# Exploring an antibody interface with a Falkowbacteria endonuclease

The target is an endonuclease from Candidatus Falkowbacteria, or possibly one domain of it: MTERQNLGQRGEMLAKKYLQKNNYKIIATNYRIKRQEIDIIAKYKAKIIFVEVKTRVISVASQEENPLTARQTNNLKLAALSYCHENKISLETVQLDLIIILADTKKNLAELKHYRDIF

The starting antibody Fv has heavy (H:) and light (L:) chains, each numbered sequentially: VH: QVQLQESGGGLVQPRGSLKLSCAASGFTFSDSNMNWVRQAPGKGLEWVARIRMEFFLYATYYADSVRDRFTISRDDSQSMLYLQMNNLKTEDTGIYYCVRFPGGGTPEYWGQGTTLTVSS VL: DIQLTQSPSSLAVSAGEKVTMNCKSSQNLGPGRVQNNNLAWYRQKPGQSPKLLIYWASKRYSGVPDRFTGSGSGTDFTLTISSVQAEDLAVYYCKQSDSLSTFGGGTKLEIK

A model of the two together, with the target as the first chain:
């Protein structure tokens, strides 16, 4: 497992713990549907929340304007649509979120930003 | 560089109809959820309707006060947002704003508004 | 639907004074104990479109002076102007985006 994969897995764990602390019910993590993967699926109040988690090192990530690639955006959208179709979930209850973990590996600290309803 | 330009406001009698337009430029309109917000004279802001991007099959949402009378729509090829208003009431009088409400602290855009007056 | 109640409905203060205004939600907005509550504050100067001041209850929007401070969580939110200036003559609105969008009734600030 590469150092980048390790950092990503830790970021996803932090995002999951954050959501649980904030009264989200985790439905699934790393959920595969057809040919896509969704990092976190959660329920909050009457909404189904599809969450993409991105972990960045602070020195690299401070200048990024678009936190997701076009491919990542498309995959998340397709996976969310497939999930809703198979589970008969109304589009009105769907929300797509982004969580960014900013890691300061020199100080062994992390900052979490949660962007709700970004699509 | 970003512009949201509303048009189509005017004077209409009660139970009449009117269609508002909003021309968008300077951002990727097709990747945006779009909204109408109104403000009656001397009153507060009221969210009216939202239409989501094509990805969500253009799902629409309405405030209870306008449900079944107003229809929000969009034309992504022309970067246009619309609000068809039917069975107009005097309480629909106000300034109507075209708005992009982005999440996560990203830029938010408001038009200058167009005025609707519903009066006999 | 989530309702937002703002108070006071209006107030008048002298330049340099501190102003506090409140927004109360009928339901908890987002995660109740975290700064990520989906609550925004707007300033609408006479004759202008509203302009965003604060998002996520406490984060200042780009270009907003630091005399504007948002605080609160759950159902109770506050906008504070630490030293009111003449240009702050406006109506201030809170907005929630946790379930669709809803605005408060506004607080009118007048400068004596």
């Amino acid at each position: 497992m590469t150092e980048r994969q390790n950092l990503g897995q830790r970021g996803e764990m932090l995002a999951k713990k954050y959501l649980q602390k904030n009264n989200y019910k985790i439905i699934a993590t790393n959920y595969r549907i057809k040919r896509q993967e969704i990092d976190i699926i959660a329920k909050y109040k009457a909404k189904i929340i599809f969450v993409e988690v991105k972990t960045r090192v602070i020195s690299v990530a401070s200048q990024e304007e678009n936190p997701l690639t076009a491919r990542q955006t498309n995959n998340l959208k397709l996976a969310a649509l497939s999930y809703c179709h198979e589970n008969k979930i109304s589009l009105e209850t769907v929300q797509l979120d982004l969580i960014i973990i900013l890691a300061d590996t020199k100080k062994n600290l992390a900052e979490l930003k949660h962007y709700r309803d970004i699509f | 560089q970003v512009q949201l330009q509303e048009s189509g406001g005017g004077l209409v009698q009660p139970r009449g109809s009117l269609k508002l337009s909003c021309a968008a430029s300077g951002f990727t309109f097709s990747d945006s959820n779009m909204n109408w917000v109104r403000q009656a004279p001397g009153k507060g802001l009221e969210w009216v309707a939202r239409i989501r991007m094509e990805f969500f099959l253009y799902a629409t949402y309405y405030a209870d006060s306008v449900r079944d009378r107003f229809t929000i729509s969009r034309d992504d090829s022309q970067s246009m947002l619309y609000l068809q208003m039917n069975n107009l009431k005097t309480e629909d009088t106000g300034i109507y704003y075209c708005v992009r409400f982005p999440g996560g602290g990203t830029p938010e855009y408001w038009g200058q508004g167009t005025t609707l007056t519903v009066s006999s | 639907d989530i309702q937002l109640t703002q108070s006071p409905s209006s107030l008048a203060v002298s330049a340099g004074e501190k102003v506090t205004m409140n927004c109360k939600s009928s339901q908890n907005l987002g995660p109740g104990r975290v700064q990520n509550n989906n609550l925004a504050w707007y300033r609408q100067k006479p004759g202008q479109s509203p302009k965003l001041l604060i998002y996520w209850a406490s984060k200042r929007y780009s270009g907003v002076p630091d005399r504007f401070t948002g605080s609160g969580s759950g159902t109770d939110f506050t906008l504070t102007i630490s030293s009111v200036q003449a240009e702050d003559l406006a109506v201030y609105y809170c907005k929630q985006s946790d379930s669709l969008s809803t605005f408060g009734g506004g607080t009118k600030l007048e400068i004596k």

Every structure and binding effect described here is computed, and nothing has been measured.

## The heavy chain around the target's last residue

Step 1 makes the substitution H:F56L in CDR-H2, where H:Phe56 rests against the target's Leu96 and Phe119 (target residues carry no prefix). The variant ranks far worse than its parent, the best design so far, and is dropped. No reliable complex is modelled, but leucine may be too small to replace the ring between these hydrophobic partners.

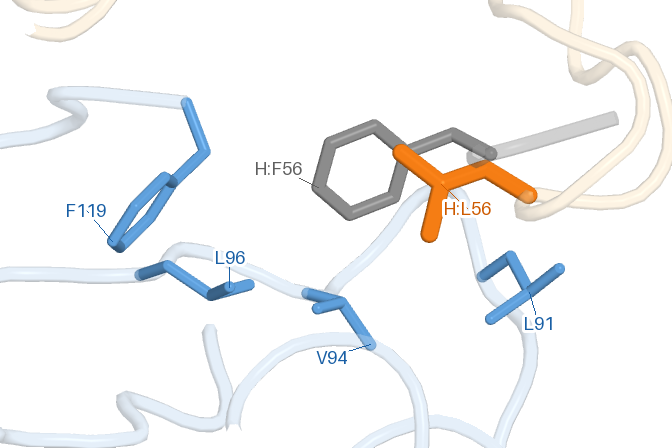
H:F56L is shown near Leu91, Val94, Leu96 and Phe119, with the old side chain gray, the new one orange and target residues blue. In every panel, a dashed line is a polar contact in that particular model; the description keeps to bonds found in a majority of the models.

Step 2 tries H:N33L in CDR-H1, replacing an asparagine that hydrogen-bonds to the backbone of Phe119. Predicted affinity is much lower, so the parent stays. The variant's placement is uncertain, though the loss plausibly reflects a leucine side chain's inability to form that bond.

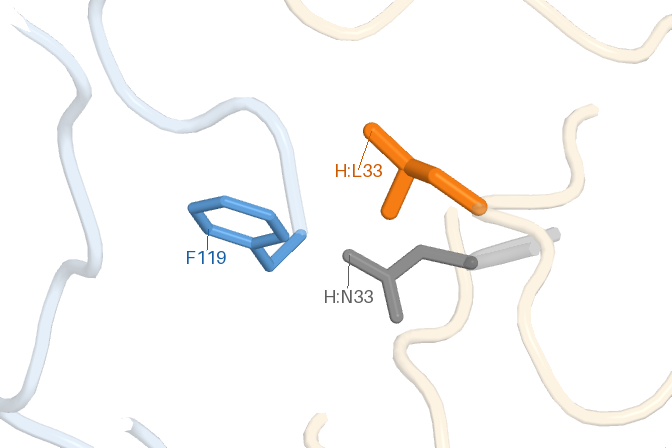
H:N33L is shown beside Phe119.

## The light chain at Tyr115

In CDR-L2, L:Trp56 lies against Tyr115, and step 3 tests L:W56Q. It comes out behind in the prediction, and tryptophan is kept. With no dependable model of the new contacts, we can only infer that a broad aromatic face suits the tyrosine better than a flexible amide does.

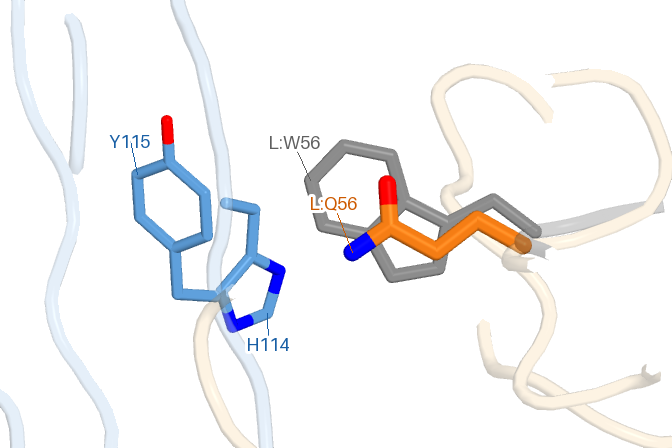
L:W56Q is overlaid on the parent's pose near His114 and Tyr115.

## CDR-H2 and the helix bearing Lys77

Step 4, H:F55Q, replaces a ring that contacts Lys77 and Leu81. The variant is predicted to bind much more weakly and is discarded. Its position on the target is unresolved, but glutamine is probably a poor match for leucine and the hydrocarbon stem of lysine.

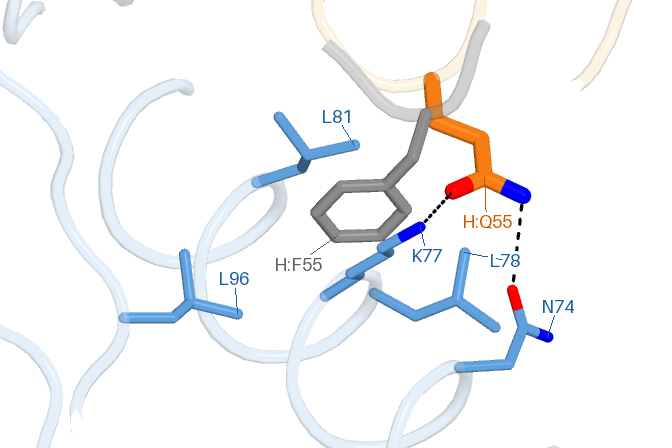
H:F55Q is shown with Asn74, Lys77, Leu78, Leu81 and Leu96.

Step 5 exchanges the same ring for an acid, H:F55E. This also ranks far worse, leaving the parent unchanged, and again no trustworthy complex emerges. Glutamate could in principle pair with Lys77, but a nearby opposite charge apparently cannot make up for the ring's packing.

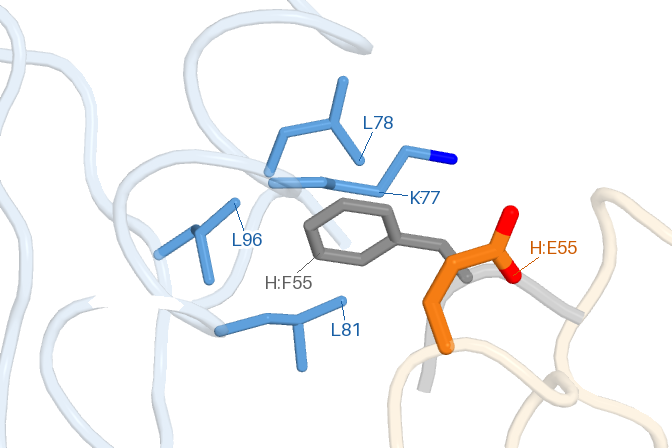
H:F55E is shown with Lys77, Leu78, Leu81 and Leu96.

## CDR-H3

Step 6 introduces H:G104I at a glycine with no consistent target contact. The design is predicted to bind much more tightly and becomes the parent. H:Ile104 meets Pro67, Tyr115 and Ile118, while H:Phe56 gains contact with Val94. The branched hydrocarbon likely covers a nonpolar patch that glycine leaves open.

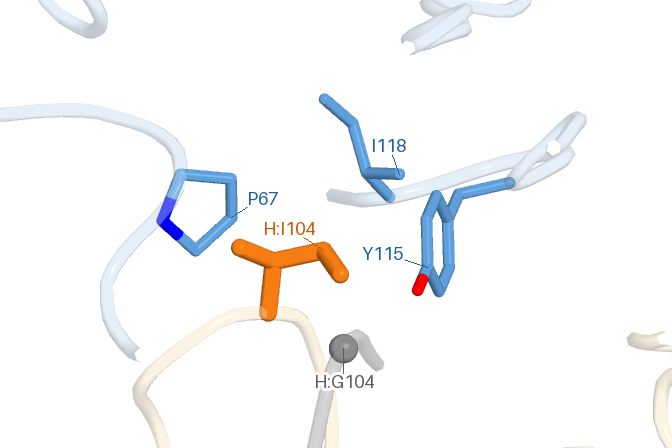
H:G104I is shown among Pro67, Tyr115 and Ile118, with the old binder overlaid on the new pose.

## CDR-H2 near Leu91

Step 7, H:L57G, removes a side chain that leans on Leu91 and Glu92. Predicted affinity is about the same, and the parent is retained. Glycine only grazes those residues, and H:Phe55 trades Leu91 for Leu96. The leucine's contacts seem to add little, or the rearrangement compensates for them.

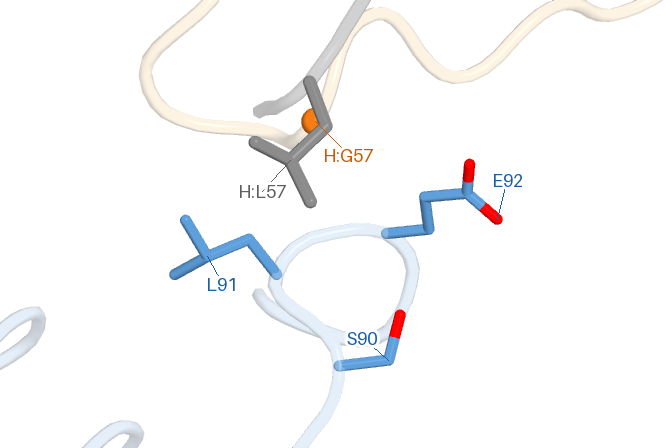
H:L57G is shown beside Ser90, Leu91 and Glu92.

In this parent H:Phe55 touches Lys77 and Leu91, and step 8 tests H:F55I. The variant falls far behind in the prediction and is set aside. Isoleucine reaches Lys77, Leu78 and Leu81, while H:Leu57 loses Glu92. Hydrophobicity alone thus appears insufficient, and the ring's flat shape or reach probably matters.

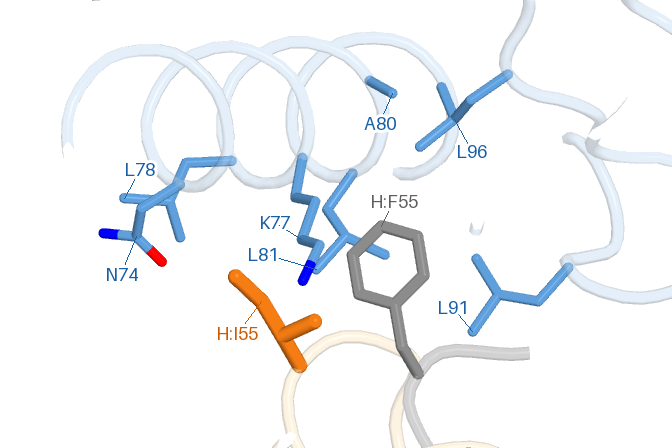
H:F55I is shown with target residues including Lys77, Leu78, Leu81 and Leu91.

## CDR-L1 between the Tyr18 helix and the His114 strand

Step 9 makes L:V34L, lengthening a side chain that contacts Tyr18. It ranks worse, so valine stays. Leucine keeps Tyr18, adds Leu112 and forms a backbone-to-backbone hydrogen bond with His114. Elsewhere, however, H:Phe56 loses Val94, L:Pro31 loses Arg116 and L:Asn36 loses Lys113. Accommodating the longer side chain may cost more than it gains locally.

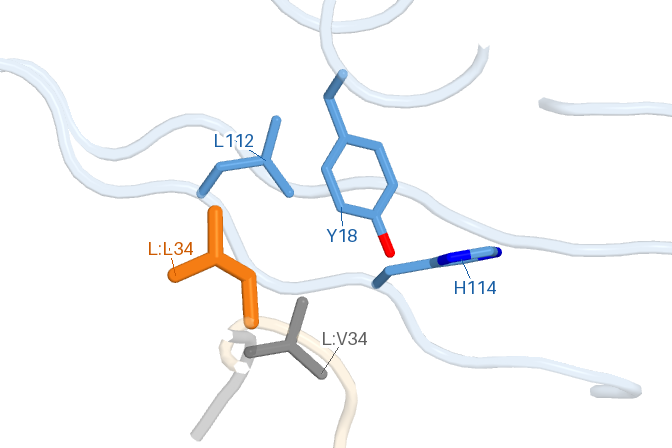
L:V34L is shown with Tyr18, Leu112 and His114.

L:Gly30 only brushes Arg116, and step 10 replaces it through L:G30P. The prediction is essentially level, and the substitution is not carried forward. Proline settles against Arg116, L:Gln35 gains contact with Glu111 and a backbone hydrogen bond with Leu112, and H:Ile104 gains one with Ile118. Losses may cancel these gains: L:Pro31 leaves Tyr24 and Arg116, and H:Arg52 gives up its hydrogen bond to the Phe119 backbone.

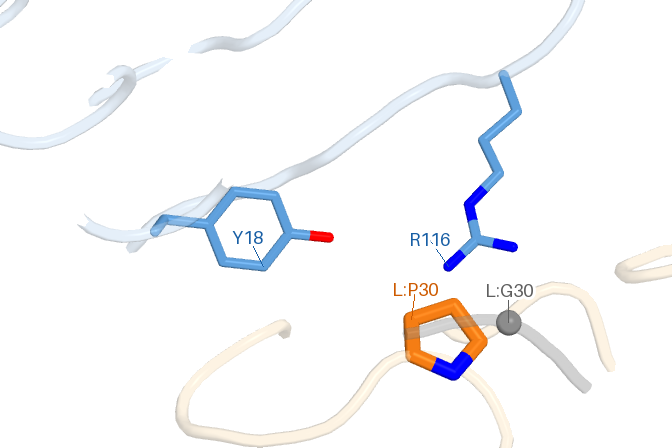
L:G30P is shown near Tyr18 and Arg116.

Step 11, L:P31V, changes the neighbouring proline, which touches Asn22, Tyr24 and Arg116. Predicted affinity is higher, and this design, which also carries H:G104I, becomes the parent. Valine keeps those partners and adds Tyr18. Its branched shape, or release from proline's backbone constraint, may let the loop fit the helix more closely.

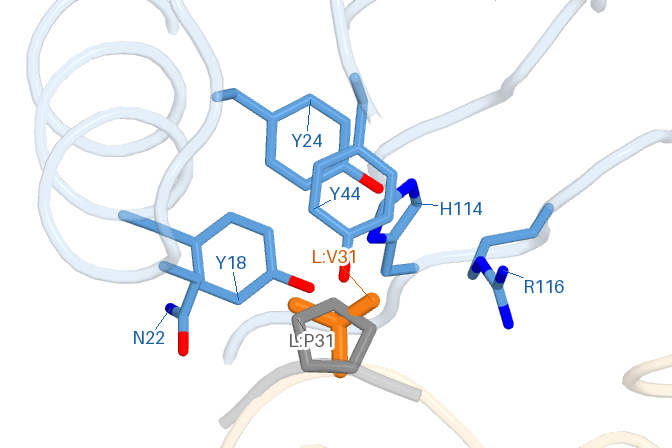
L:P31V is shown with target residues including Tyr18, Asn22, Tyr24 and Arg116.

Step 12 tests L:N36T, where asparagine lies along Lys113 and hydrogen-bonds to the His114 backbone. The variant is predicted to bind more weakly and is dropped. Threonine preserves both interactions and adds Tyr115, although L:Val31 loses Tyr24. These contacts do not clearly explain the result.

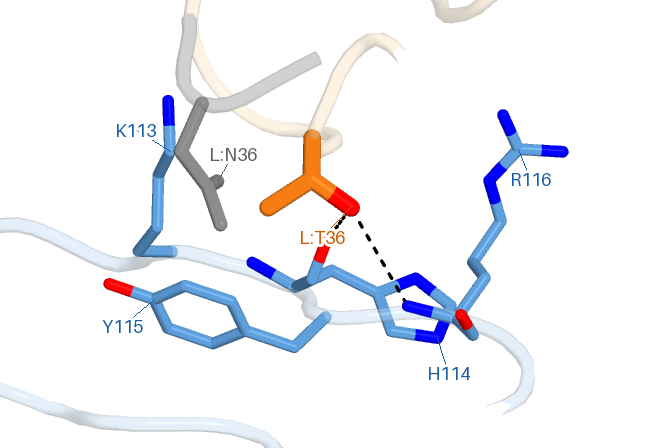
L:N36T is shown along Lys113, His114, Tyr115 and Arg116.

## The heavy-chain loops facing Lys77 and Pro67

Step 13 applies H:F55S to the ring contacting Lys77 and Leu91. Predicted affinity is far lower, and the parent stands. Serine scarcely reaches Lys77 and Leu81, and H:Leu57 loses Glu92. H:Phe56 picks up Lys77 and H:Ile104 picks up Asn66, but these shifts apparently cannot replace the missing aromatic surface.

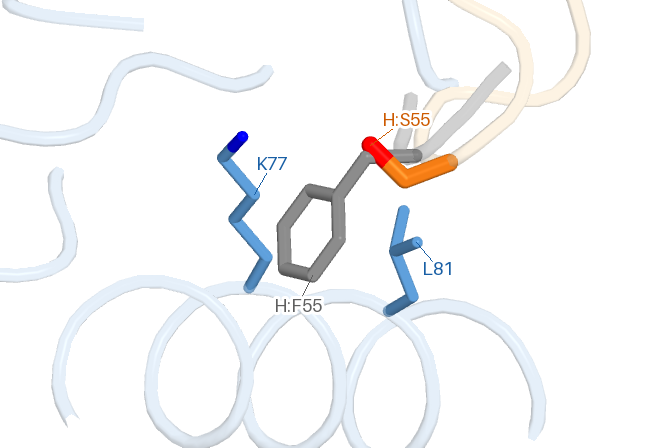
H:F55S is shown near Lys77 and Leu81, with the old binder overlaid on the new pose.

H:Ile104 now sits among Pro67, Leu68, Tyr115 and Ile118, and step 14 makes H:I104R. It ranks far worse, so isoleucine remains. Arginine contacts Ile118 and Phe119, and the binder shifts on the target. L:Asn36 gains interactions with Tyr115 and the Arg116 backbone, but H:Met53 loses Phe119, and H:Phe56 loses both Leu96 and Phe119. A long, charged side chain probably cannot settle into this nonpolar patch.

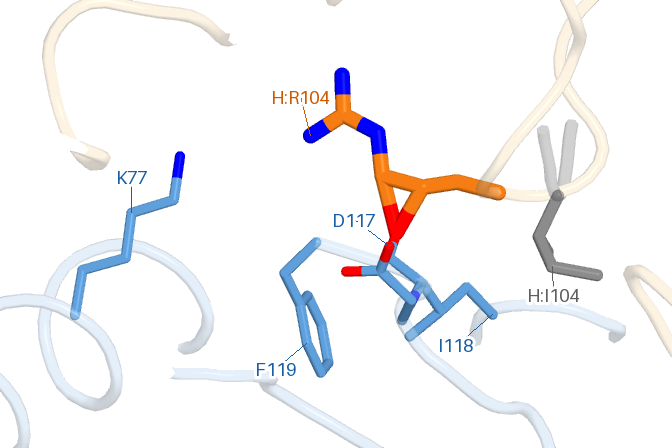
H:I104R is shown with Lys77, Asp117, Ile118 and Phe119, with the old binder overlaid on the new pose.

Step 15, H:F55Y, adds a hydroxyl to the ring beside Lys77 and Leu91. The two designs rank about equally, and phenylalanine is kept. Tyrosine retains both contacts and hydrogen-bonds to the Lys77 backbone, while L:Val31 trades Tyr18 for Tyr44. As the only tolerated replacement tried here, it suggests that the ring is what counts, with no evident benefit from the extra bond.

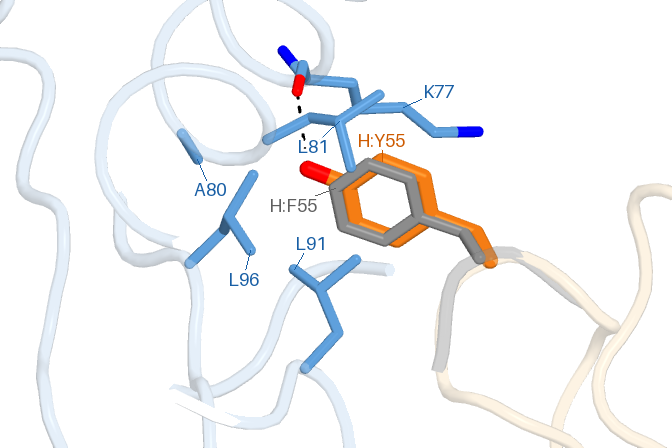
H:F55Y is shown with Lys77, Ala80, Leu81, Leu91 and Leu96.

Step 16 makes H:G105Q at a CDR-H3 glycine that just skims Asn66. Predicted binding hardly changes, and the parent continues. Glutamine makes only glancing contact with Asn66 and Leu68, so it probably stays largely in solvent.

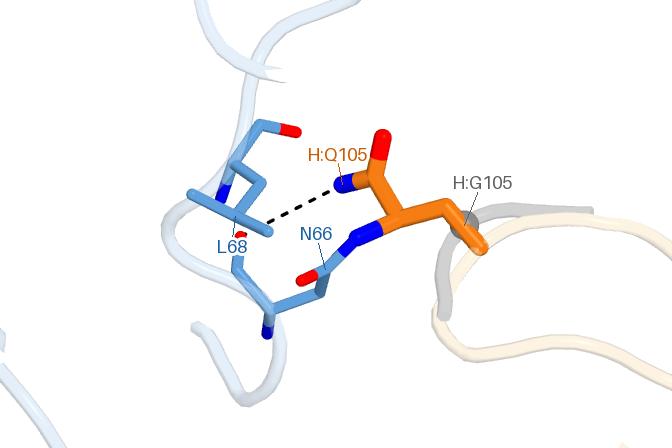
H:G105Q is shown near Asn66 and Leu68.

## CDR-L1 beside Arg116

Step 17 tests L:G30W at the glycine that lightly touches Arg116. It comes out far behind in the prediction and is rejected. Tryptophan finds no lasting partner, and L:Val31 loses Tyr24 and Arg116. H:Arg52 moves its hydrogen bond from the backbone of Phe119 to that of Val94, H:Phe55 gains Leu81, and H:Ile104 gains a backbone bond with Ile118. Since proline is tolerated here, excess bulk is a likelier cause than lost flexibility.

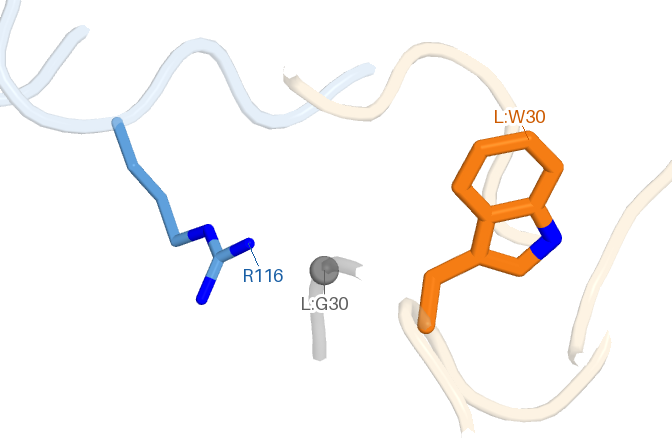
L:G30W is shown beside Arg116.

## The whole interface

The best design carries H:G104I and L:P31V and is predicted to bind much more tightly than the start, in a confidently modelled complex: VH: QVQLQESGGGLVQPRGSLKLSCAASGFTFSDSNMNWVRQAPGKGLEWVARIRMEFFLYATYYADSVRDRFTISRDDSQSMLYLQMNNLKTEDTGIYYCVRFPGIGTPEYWGQGTTLTVSS VL: DIQLTQSPSSLAVSAGEKVTMNCKSSQNLGVGRVQNNNLAWYRQKPGQSPKLLIYWASKRYSGVPDRFTGSGSGTDFTLTISSVQAEDLAVYYCKQSDSLSTFGGGTKLEIK

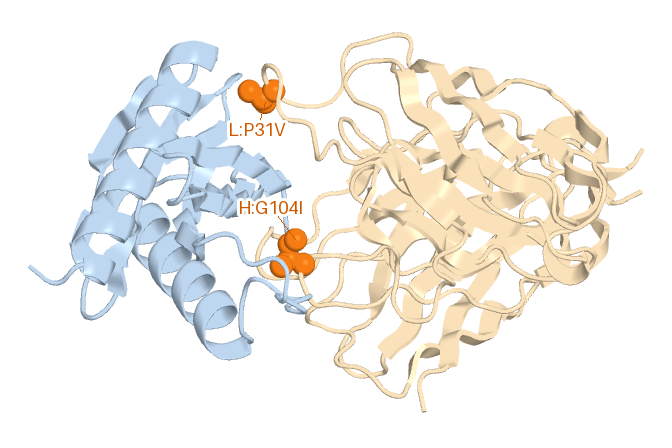
The complex is shown with the target pale blue, the binder pale orange, and the substituted H:Ile104 and L:Val31 side chains as orange spheres.

The predictions favor well-fitted nonpolar side chains on this target's hydrophobic surfaces. That means isoleucine at H:104 against Pro67, Leu68, Tyr115 and Ile118, and valine at L:31 beside Tyr18 and Tyr24. They also favor aromatic rings: phenylalanine or tyrosine at H:55 against Lys77 and Leu91, phenylalanine at H:56 against Val94, Leu96 and Phe119, and tryptophan at L:56 against Tyr115.

Among polar contacts, they favor keeping H:Asn33 and L:Asn36, which hydrogen-bond to the target's backbone. The modelled salt bridges from H:Arg52 to Asp117 and from L:Asp98 to Arg116 remain, though no substitution tests their worth. Positions H:57 and H:105 each tolerate the one change tried.

The predictions argue against removing the key rings, placing arginine at H:104, or enlarging CDR-L1 with tryptophan at L:30 or leucine at L:34. A new contact appears most useful when the rest of the interface stays in place.